Q: The target is the bleomycin resistance protein: MFVRNKLVPELMVTDIQTSLAFWVGCLGFNIAYQRPEDGFAYLDLNGAQVMLEQVEPNAGQWLTAELSKPFGRGINLQIDVETVAPLIEQLGVAQLQLYKACKDTWYRADDVEVGQREFIVQDPDGYLVRLVERLGERPVCSL

The starting binder is a nanobody, numbered sequentially along its chain: QVQLQESGGGLVQAGGSLRLSCAASGNNLSDYTNGWYRQAPGKEREFVAAIDRNGNTVYADSVKGRFTISRDNAKNTVYLQMNSLKPEDTAVYYCASLLTGYWGQGTQVTVSS

Predicted structure:
């Protein structure tokens, strides 16, 4: 059964088919449902959910200003995945350049460090997509 | 353990048809998005078609209306039916089970004019 998240970003896109080629064909998202006649798709990857809507002139869509690429300035979408290595391989095979190369980062959280392995890629309209693998915890060195 | 084996490539005249197959062992293809990708000589590998876990299909603009991706879950196989082939469709075609890291070895498709 499909369960909607309480927060789901909706991305305006220039060409829904191009966006679906990236999000489905390269990142492996699934279409939970779509309305092709409206240029709309609802995507899910193990609970990471986004909506895509194709921009149509004079359609009364909710745009706060005129759009120009790259879209989504000031936002990045963090998506947790089981592992990043297959994604990097898939994107590398598809010749997609990473916006930020894969990097491990450890943050102190009380008496442990928490780790994540992440990279950033841009979708066809320039939205930043940040793919994150959780590395777990490790002890902070005492003294 | 997981192996993907493409078959069905070959030489065909422009306007002809081919059906590619990608048989999987060691995993259940219906648990993943499966796709076809191609690389022509001197060009970047490009997306062709994908079928997601729900059976939804997506296509690159260059093949839409001519190619059809499908999946037979009982045979654990993904297909690419290629109709109205053009010389620019000449490439090595790869299948993949996305998010698994598994790719086939590729099958050559050559479309002569």
């Amino acid at each position: 059964m499909f369960v909607r998240n309480k927060l789901v970003p909706e991305l305006m896109v220039t060409d829904i088919q191009t966006s679906l080629a990236f999000w489905v064909g390269c990142l492996g998202f699934n279409i939970a449902y779509q309305r092709p006649e409206d240029g709309f798709a609802y995507l899910d990857l193990n609970g990471a959910q986004v909506m895509l809507e194709q921009v149509e002139p004079n359609a009364g869509q909710w745009l706060t200003a005129e759009l120009s690429k790259p879209f989504g300035r000031g936002i990045n979408l963090q998506i947790d995945v089981e592992t990043v290595a297959p994604l990097i391989e898939q994107l590398g095979v598809a010749q997609l350049q990473l916006y930020k190369a894969c990097k491990d980062t450890w943050y102190r959280a009380d008496d442990v460090e928490v780790g994540q392995r992440e990279f950033i890629v841009q979708d066809p309209d320039g939205y930043l997509v940040r793919l994150v693998e959780r590395l777990g915890e490790r002890p902070v060195c005492s003294l | 353990q997981v192996q993907l084996q493409e078959s069905g490539g070959g030489l065909v005249q422009a306007g002809g048809s081919l059906r590619l197959s990608c048989a999987a062992s060691g995993n259940n293809l219906s648990d993943y998005t499966n796709g076809w990708y191609r690389q022509a000589p001197g060009k970047e590998r490009e997306f062709v078609a994908a079928i997601d876990r729900n059976g939804n299909t997506v296509y690159a603009d260059s093949v839409k209306g001519r190619f059809t991706i499908s999946r037979d879950n009982a045979k654990n196989t993904v297909y690419l039916q290629m109709n109205s082939l053009k010389p620019e469709d000449t490439a090595v075609y790869y299948c993949a089970s996305l998010l698994t890291g598994y790719w086939g070895q590729g099958t050559q498709v050559t479309v002569s004019s």

A: All structures and binding outcomes here come from computer models, not measurements.

Q: Does V58N, in the binder's CDR2, strengthen its hold on the target?

A: No, predicted binding gets much weaker, and the starting design remains the reference. V58 rests against the target's helical L20 and V24. With asparagine there is no reliable pose, plausibly because a polar amide suits this greasy patch poorly.

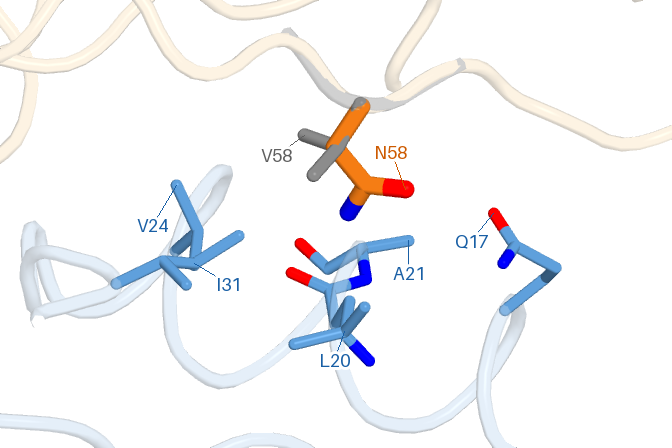
V58N near target L20, A21 and V24, with the old side chain gray, the new one orange and target residues blue. These views use one predicted model apiece and draw its polar contacts as dashes; some don't hold up in repeat predictions, and the text doesn't count them.

Q: Are A50G and D52V in CDR2, with G101P in CDR3, expected to increase affinity?

A: No, a large decrease is expected. D52 hydrogen-bonds to the backbone of target I31, which valine's side chain cannot do. A50 only grazes target G25, as G101 does target P86 and E89. The pose becomes uncertain, and no single change can be blamed.

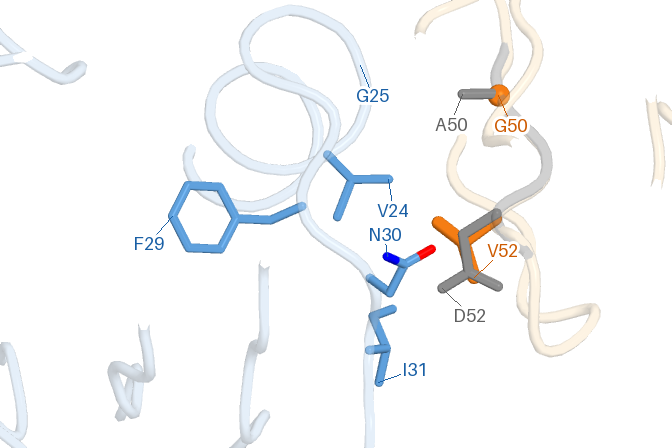
D52V and A50G near target G25, N30 and I31.

Q: Weaker or stronger: the binder with Y59D, in CDR2?

A: Neither, by prediction, so the change is not kept. Tyrosine only brushes target Q17 and aspartate makes no lasting contact, so this position seems to contribute little.

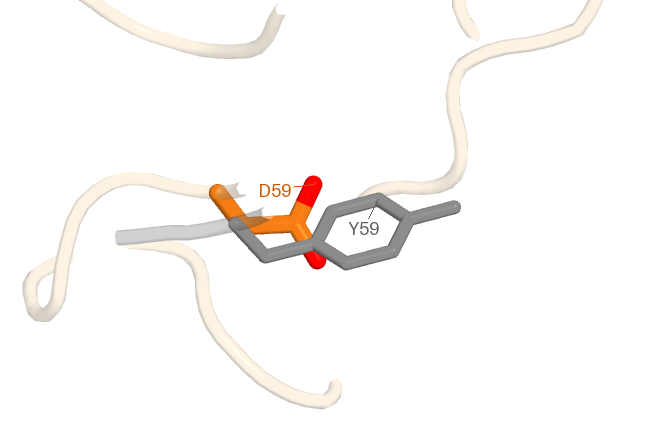
Y59D, with no target residue close enough to draw.

Q: Is L98E, in CDR3, likely to hurt the interaction?

A: Yes, it likely hurts it badly. L98 lies against target G25, G28 and Q90, and the glutamate variant finds no dependable pose. Glycines expose their backbone, so a negative charge here may be stranded near carbonyl oxygens and cut off from water.

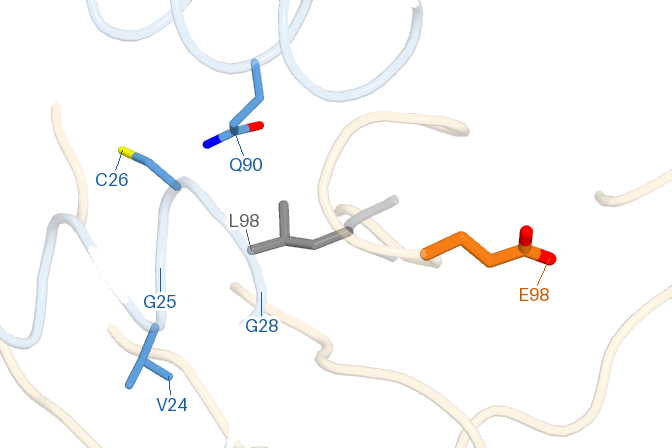
L98E near target G25, G28 and Q90.

Q: Does L99N, in CDR3, strengthen binding?

A: Yes, it strengthens predicted binding and becomes the reference. Leucine sits against target L45 and L87, while its backbone hydrogen-bonds to target Q90. Asparagine gives up that packing, keeps the backbone bond and adds hydrogen bonds to Q90 and the backbone of target L27. Binder T33 also gains one to target N30. An amide can both donate and accept, which apparently suits these polar partners.

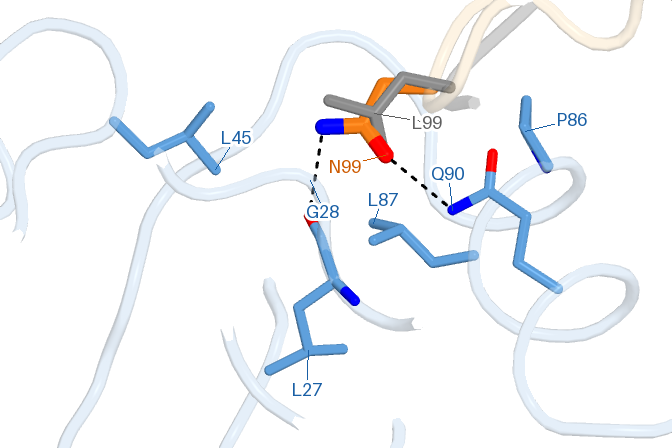
L99N among target L27, L45, L87 and Q90.

Q: Are N56M and V58K in CDR2, with N99F, expected to increase affinity?

A: No, a large decrease is expected, with no trustworthy pose. The trio removes the amides that bond N56 to the target's I31 backbone and N99 to target L27 and Q90. It also brings a charge to target L20, A21 and V24. Any of these could be responsible.

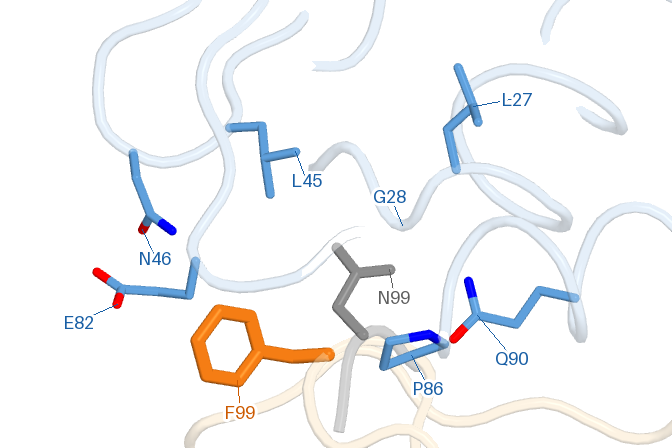
N99F near target L27, G28 and Q90.

Q: Weaker or stronger: the binder with A50Y?

A: Much weaker, the model predicts. Alanine scarcely reaches target G25, whereas tyrosine presses on it and hydrogen-bonds to its backbone. However, binder framework residue F47 loses its own contact with G25. The big ring may crowd a surface that already fits closely.

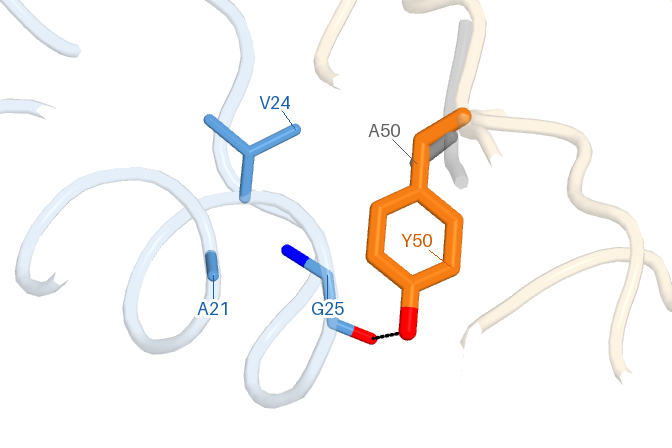
A50Y near target A21, V24 and G25.

Q: Are R53T in CDR2, V58I and L98I together likely to hurt?

A: Yes, they likely do. T53 still bonds to target N30 but loses arginine's bond to target N46. I58 trades target A21 for I31, and I98 adds target C26 to leucine's contacts. Binder Y37 gains a bond to target Q90, but binder N99 loses both of its bonds there, and binder W103 loses one to target E89. Those losses may outweigh the gains.

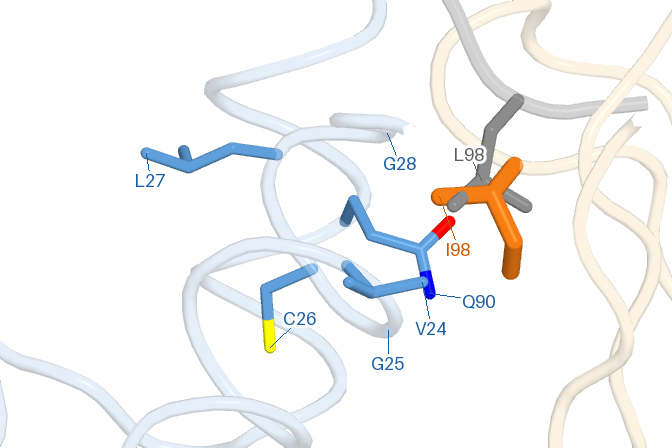
L98I near target G25, C26, G28 and Q90.

Q: Does V58I alone strengthen binding?

A: No, predicted binding gets weaker. Isoleucine keeps target L20 and V24 but loses A21. Since it is as nonpolar as valine, the trouble is probably its extra bulk against the helix. This change could account for part of the previous round's decline.

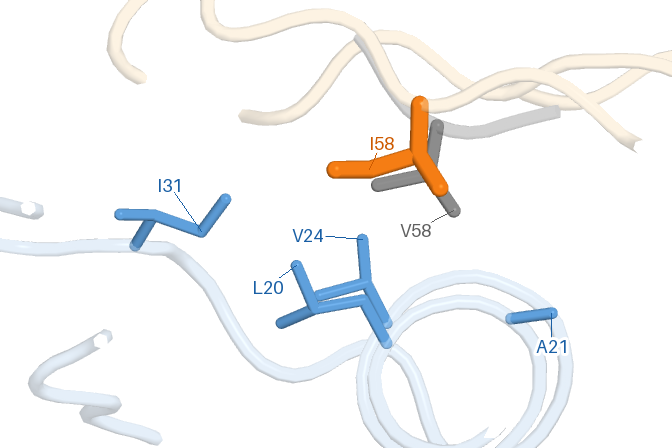
V58I beside target L20, A21 and V24.

Q: Are R53S, Y59S and N99S expected to increase affinity?

A: No, a large decrease is expected. S53 bonds to target N30 but not N46, and S59 loses a faint touch on target A21. S99 only skims target L27 and its surroundings, without asparagine's hydrogen bonds, and binder T33 lets go of N30. Serine may be too short at 99, though this round does not isolate it.

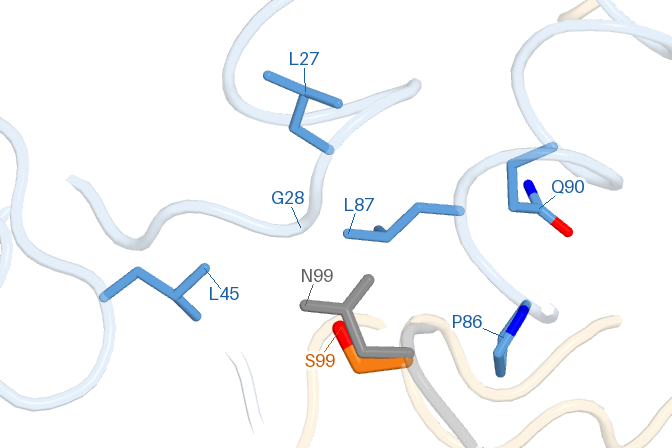
N99S near target L27, P86, L87 and Q90.

Q: Weaker or stronger: the binder with D52N, N54S and N56H, all in CDR2?

A: Much weaker, by prediction. All three original side chains hydrogen-bond to the backbone of target I31, on a strand. Their replacements are polar too, yet no convincing pose emerges, which suggests that geometry matters as well as polarity.

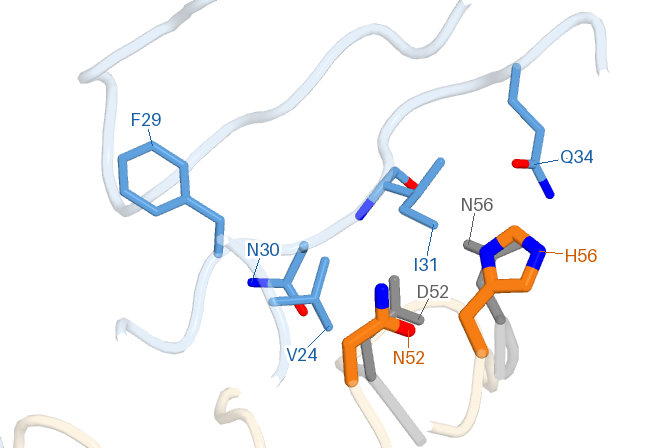
D52N and N56H near target N30, I31 and Q34.

Q: Are D52L, R53K and L98I likely to hurt?

A: Yes, probably severely. The binder moves to a different pose, where none of the three keeps a stable contact. Gone are D52's bond to target I31, R53's bonds to target N30 and N46, and L98's fit against target G25, G28 and Q90. The contacts don't reveal which change drives the move.

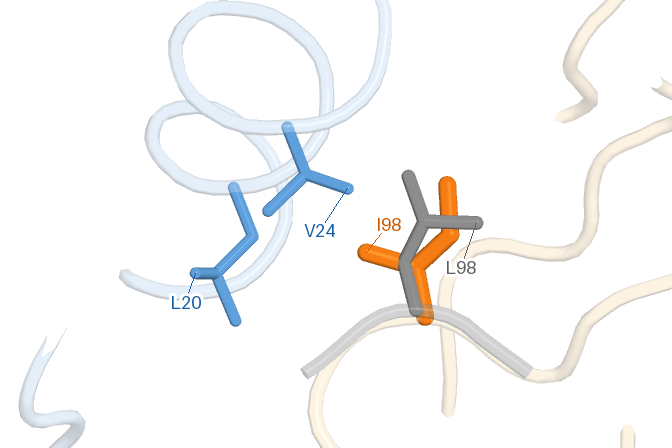
L98I near target L20 and V24, with the old binder laid onto the new pose.

Q: Do R53Y and N56S, with T100L in CDR3, strengthen binding?

A: No, predicted binding gets much weaker, and the pose is unreliable. In the reference, R53 bonds to target N30 and N46, N56 bonds to target I31, and T100 lightly touches target P86 and Q90. Serine might fall short of I31, or leucine might crowd the helix.

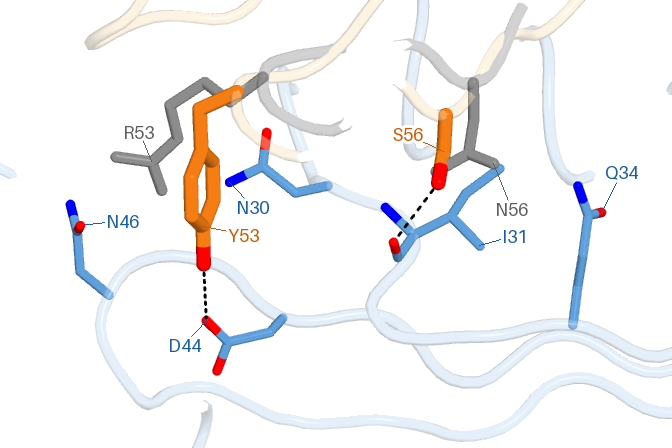
R53Y and N56S near target N30, I31 and N46.

Q: Is G101I expected to increase affinity?

A: No, a large decrease is expected. Isoleucine makes fuller contact with target P86 than glycine does, but binder N99 loses a bond to target Q90, and binder W103 comes off target E89. A branched side chain probably distorts CDR3 where glycine lets it bend.

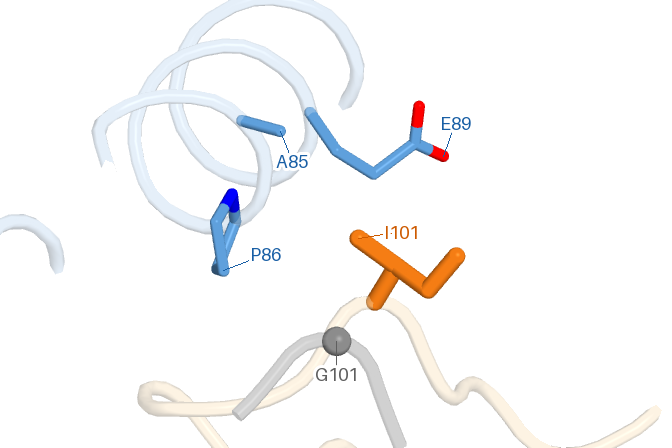
G101I near target A85, P86 and E89.

Q: Weaker or stronger: the binder with T33H in CDR1, R53H and N56W?

A: Much weaker, the model says, with no well-defined pose. T33 bonds to target N30 and the G28 backbone, while R53 and N56 hold target N30 and I31. Three rings may be too much for this short stretch, but their separate effects are unknown.

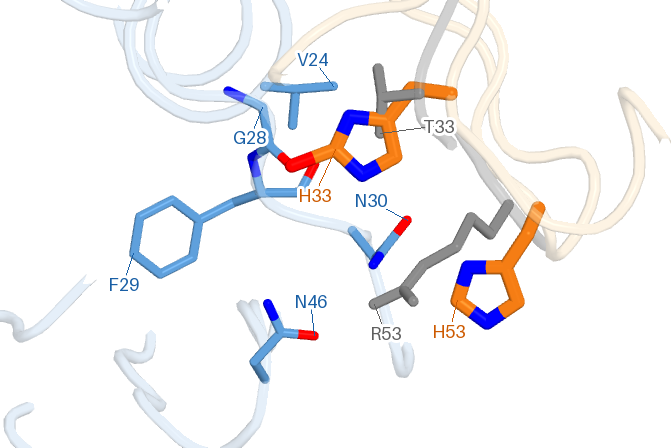
T33H and R53H near target G28, N30 and N46.

Q: Is R53Y alone likely to hurt?

A: No, the interaction probably stays the same, and the reference is unchanged. Tyrosine still leans on target N30 but loses the bonds to N30 and N46. Binder Y37 gains contact with target Q90, and binder D61 a bond to target T18, perhaps compensating. The earlier loss with N56S and T100L therefore seems to need at least one of those two.

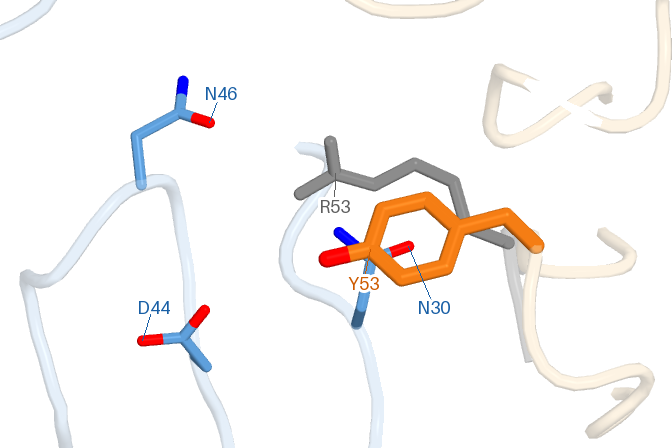
R53Y near target N30, D44 and N46.

Q: Do A50N, D52E and L98I strengthen binding?

A: No, predicted binding gets much weaker, and the binder cannot be placed with confidence. A50N and L98I both alter shapes facing target G25, while D52E lengthens the side chain that bonds to target I31. Crowding is possible, but the cause is unresolved.

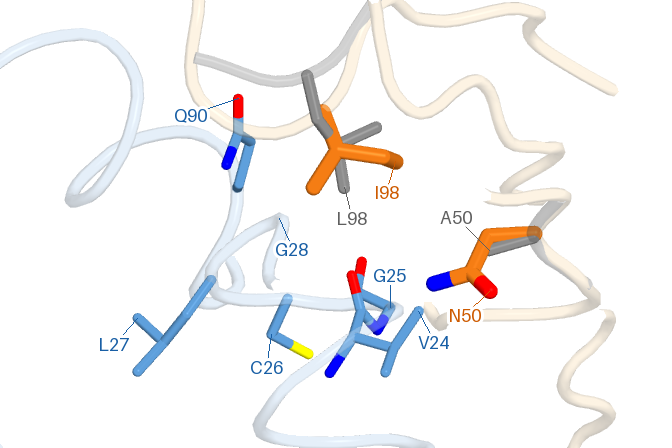
L98I and A50N near target V24, G25 and Q90.

Q: Are D52G and N56Y, with S97L in CDR3, expected to increase affinity?

A: Yes, an increase is expected, and this becomes the reference. Y56 retains asparagine's packing and hydrogen bond with target I31 and adds both kinds of contact with target N30. G52 gives up aspartate's contacts, and neither residue at 97 steadily touches the target. Binder R53 leaves N30 and binder N54 loses its I31 bond, while binder Y37 gains target Q90 and binder D61 gains target T18. Glycine may make room for tyrosine to take over the strand contacts, but no change is tested alone.

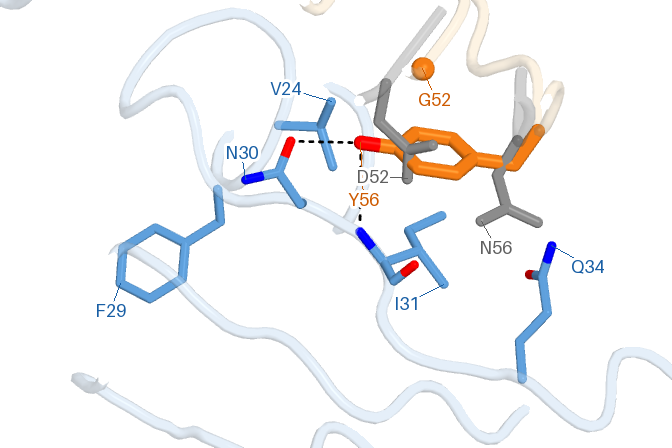
N56Y and D52G near target N30, I31 and Q34.

Q: Which design comes out best?

A: That one, carrying D52G, N56Y, S97L and L99N. It has a confidently modelled interface and is predicted to bind far better than the start: QVQLQESGGGLVQAGGSLRLSCAASGNNLSDYTNGWYRQAPGKEREFVAAIGRNGYTVYADSVKGRFTISRDNAKNTVYLQMNSLKPEDTAVYYCALLNTGYWGQGTQVTVSS

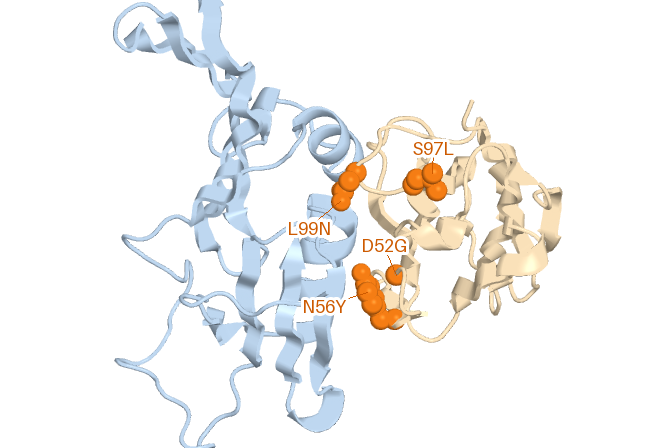
The whole final complex, target pale blue and binder pale orange, with side chains that differ from the start as orange spheres.

Q: What does this target want from a binder?

A: The predictions favor a small nonpolar valine at binder 58 against target L20, A21 and V24, and leucine at 98 beside target Q90. At 99 they favor asparagine, which in the best design bonds to Q90 and the target's G28 backbone. Target N30 and I31 call for hydrogen-bonding partners, supplied by binder T33 and Y56, the latter favored in company with G52 and L97. The binder's framework matters too: Y37 and F47 meet target G25, D61 meets target T18, and W103 meets target E89.

Binder positions 53 and 59 look more tolerant, each accepting one substitution with little predicted effect. The models argue against asparagine or isoleucine at 58, a negative charge at 98, and bulk at 50 or 101, where new contacts come at the expense of existing ones.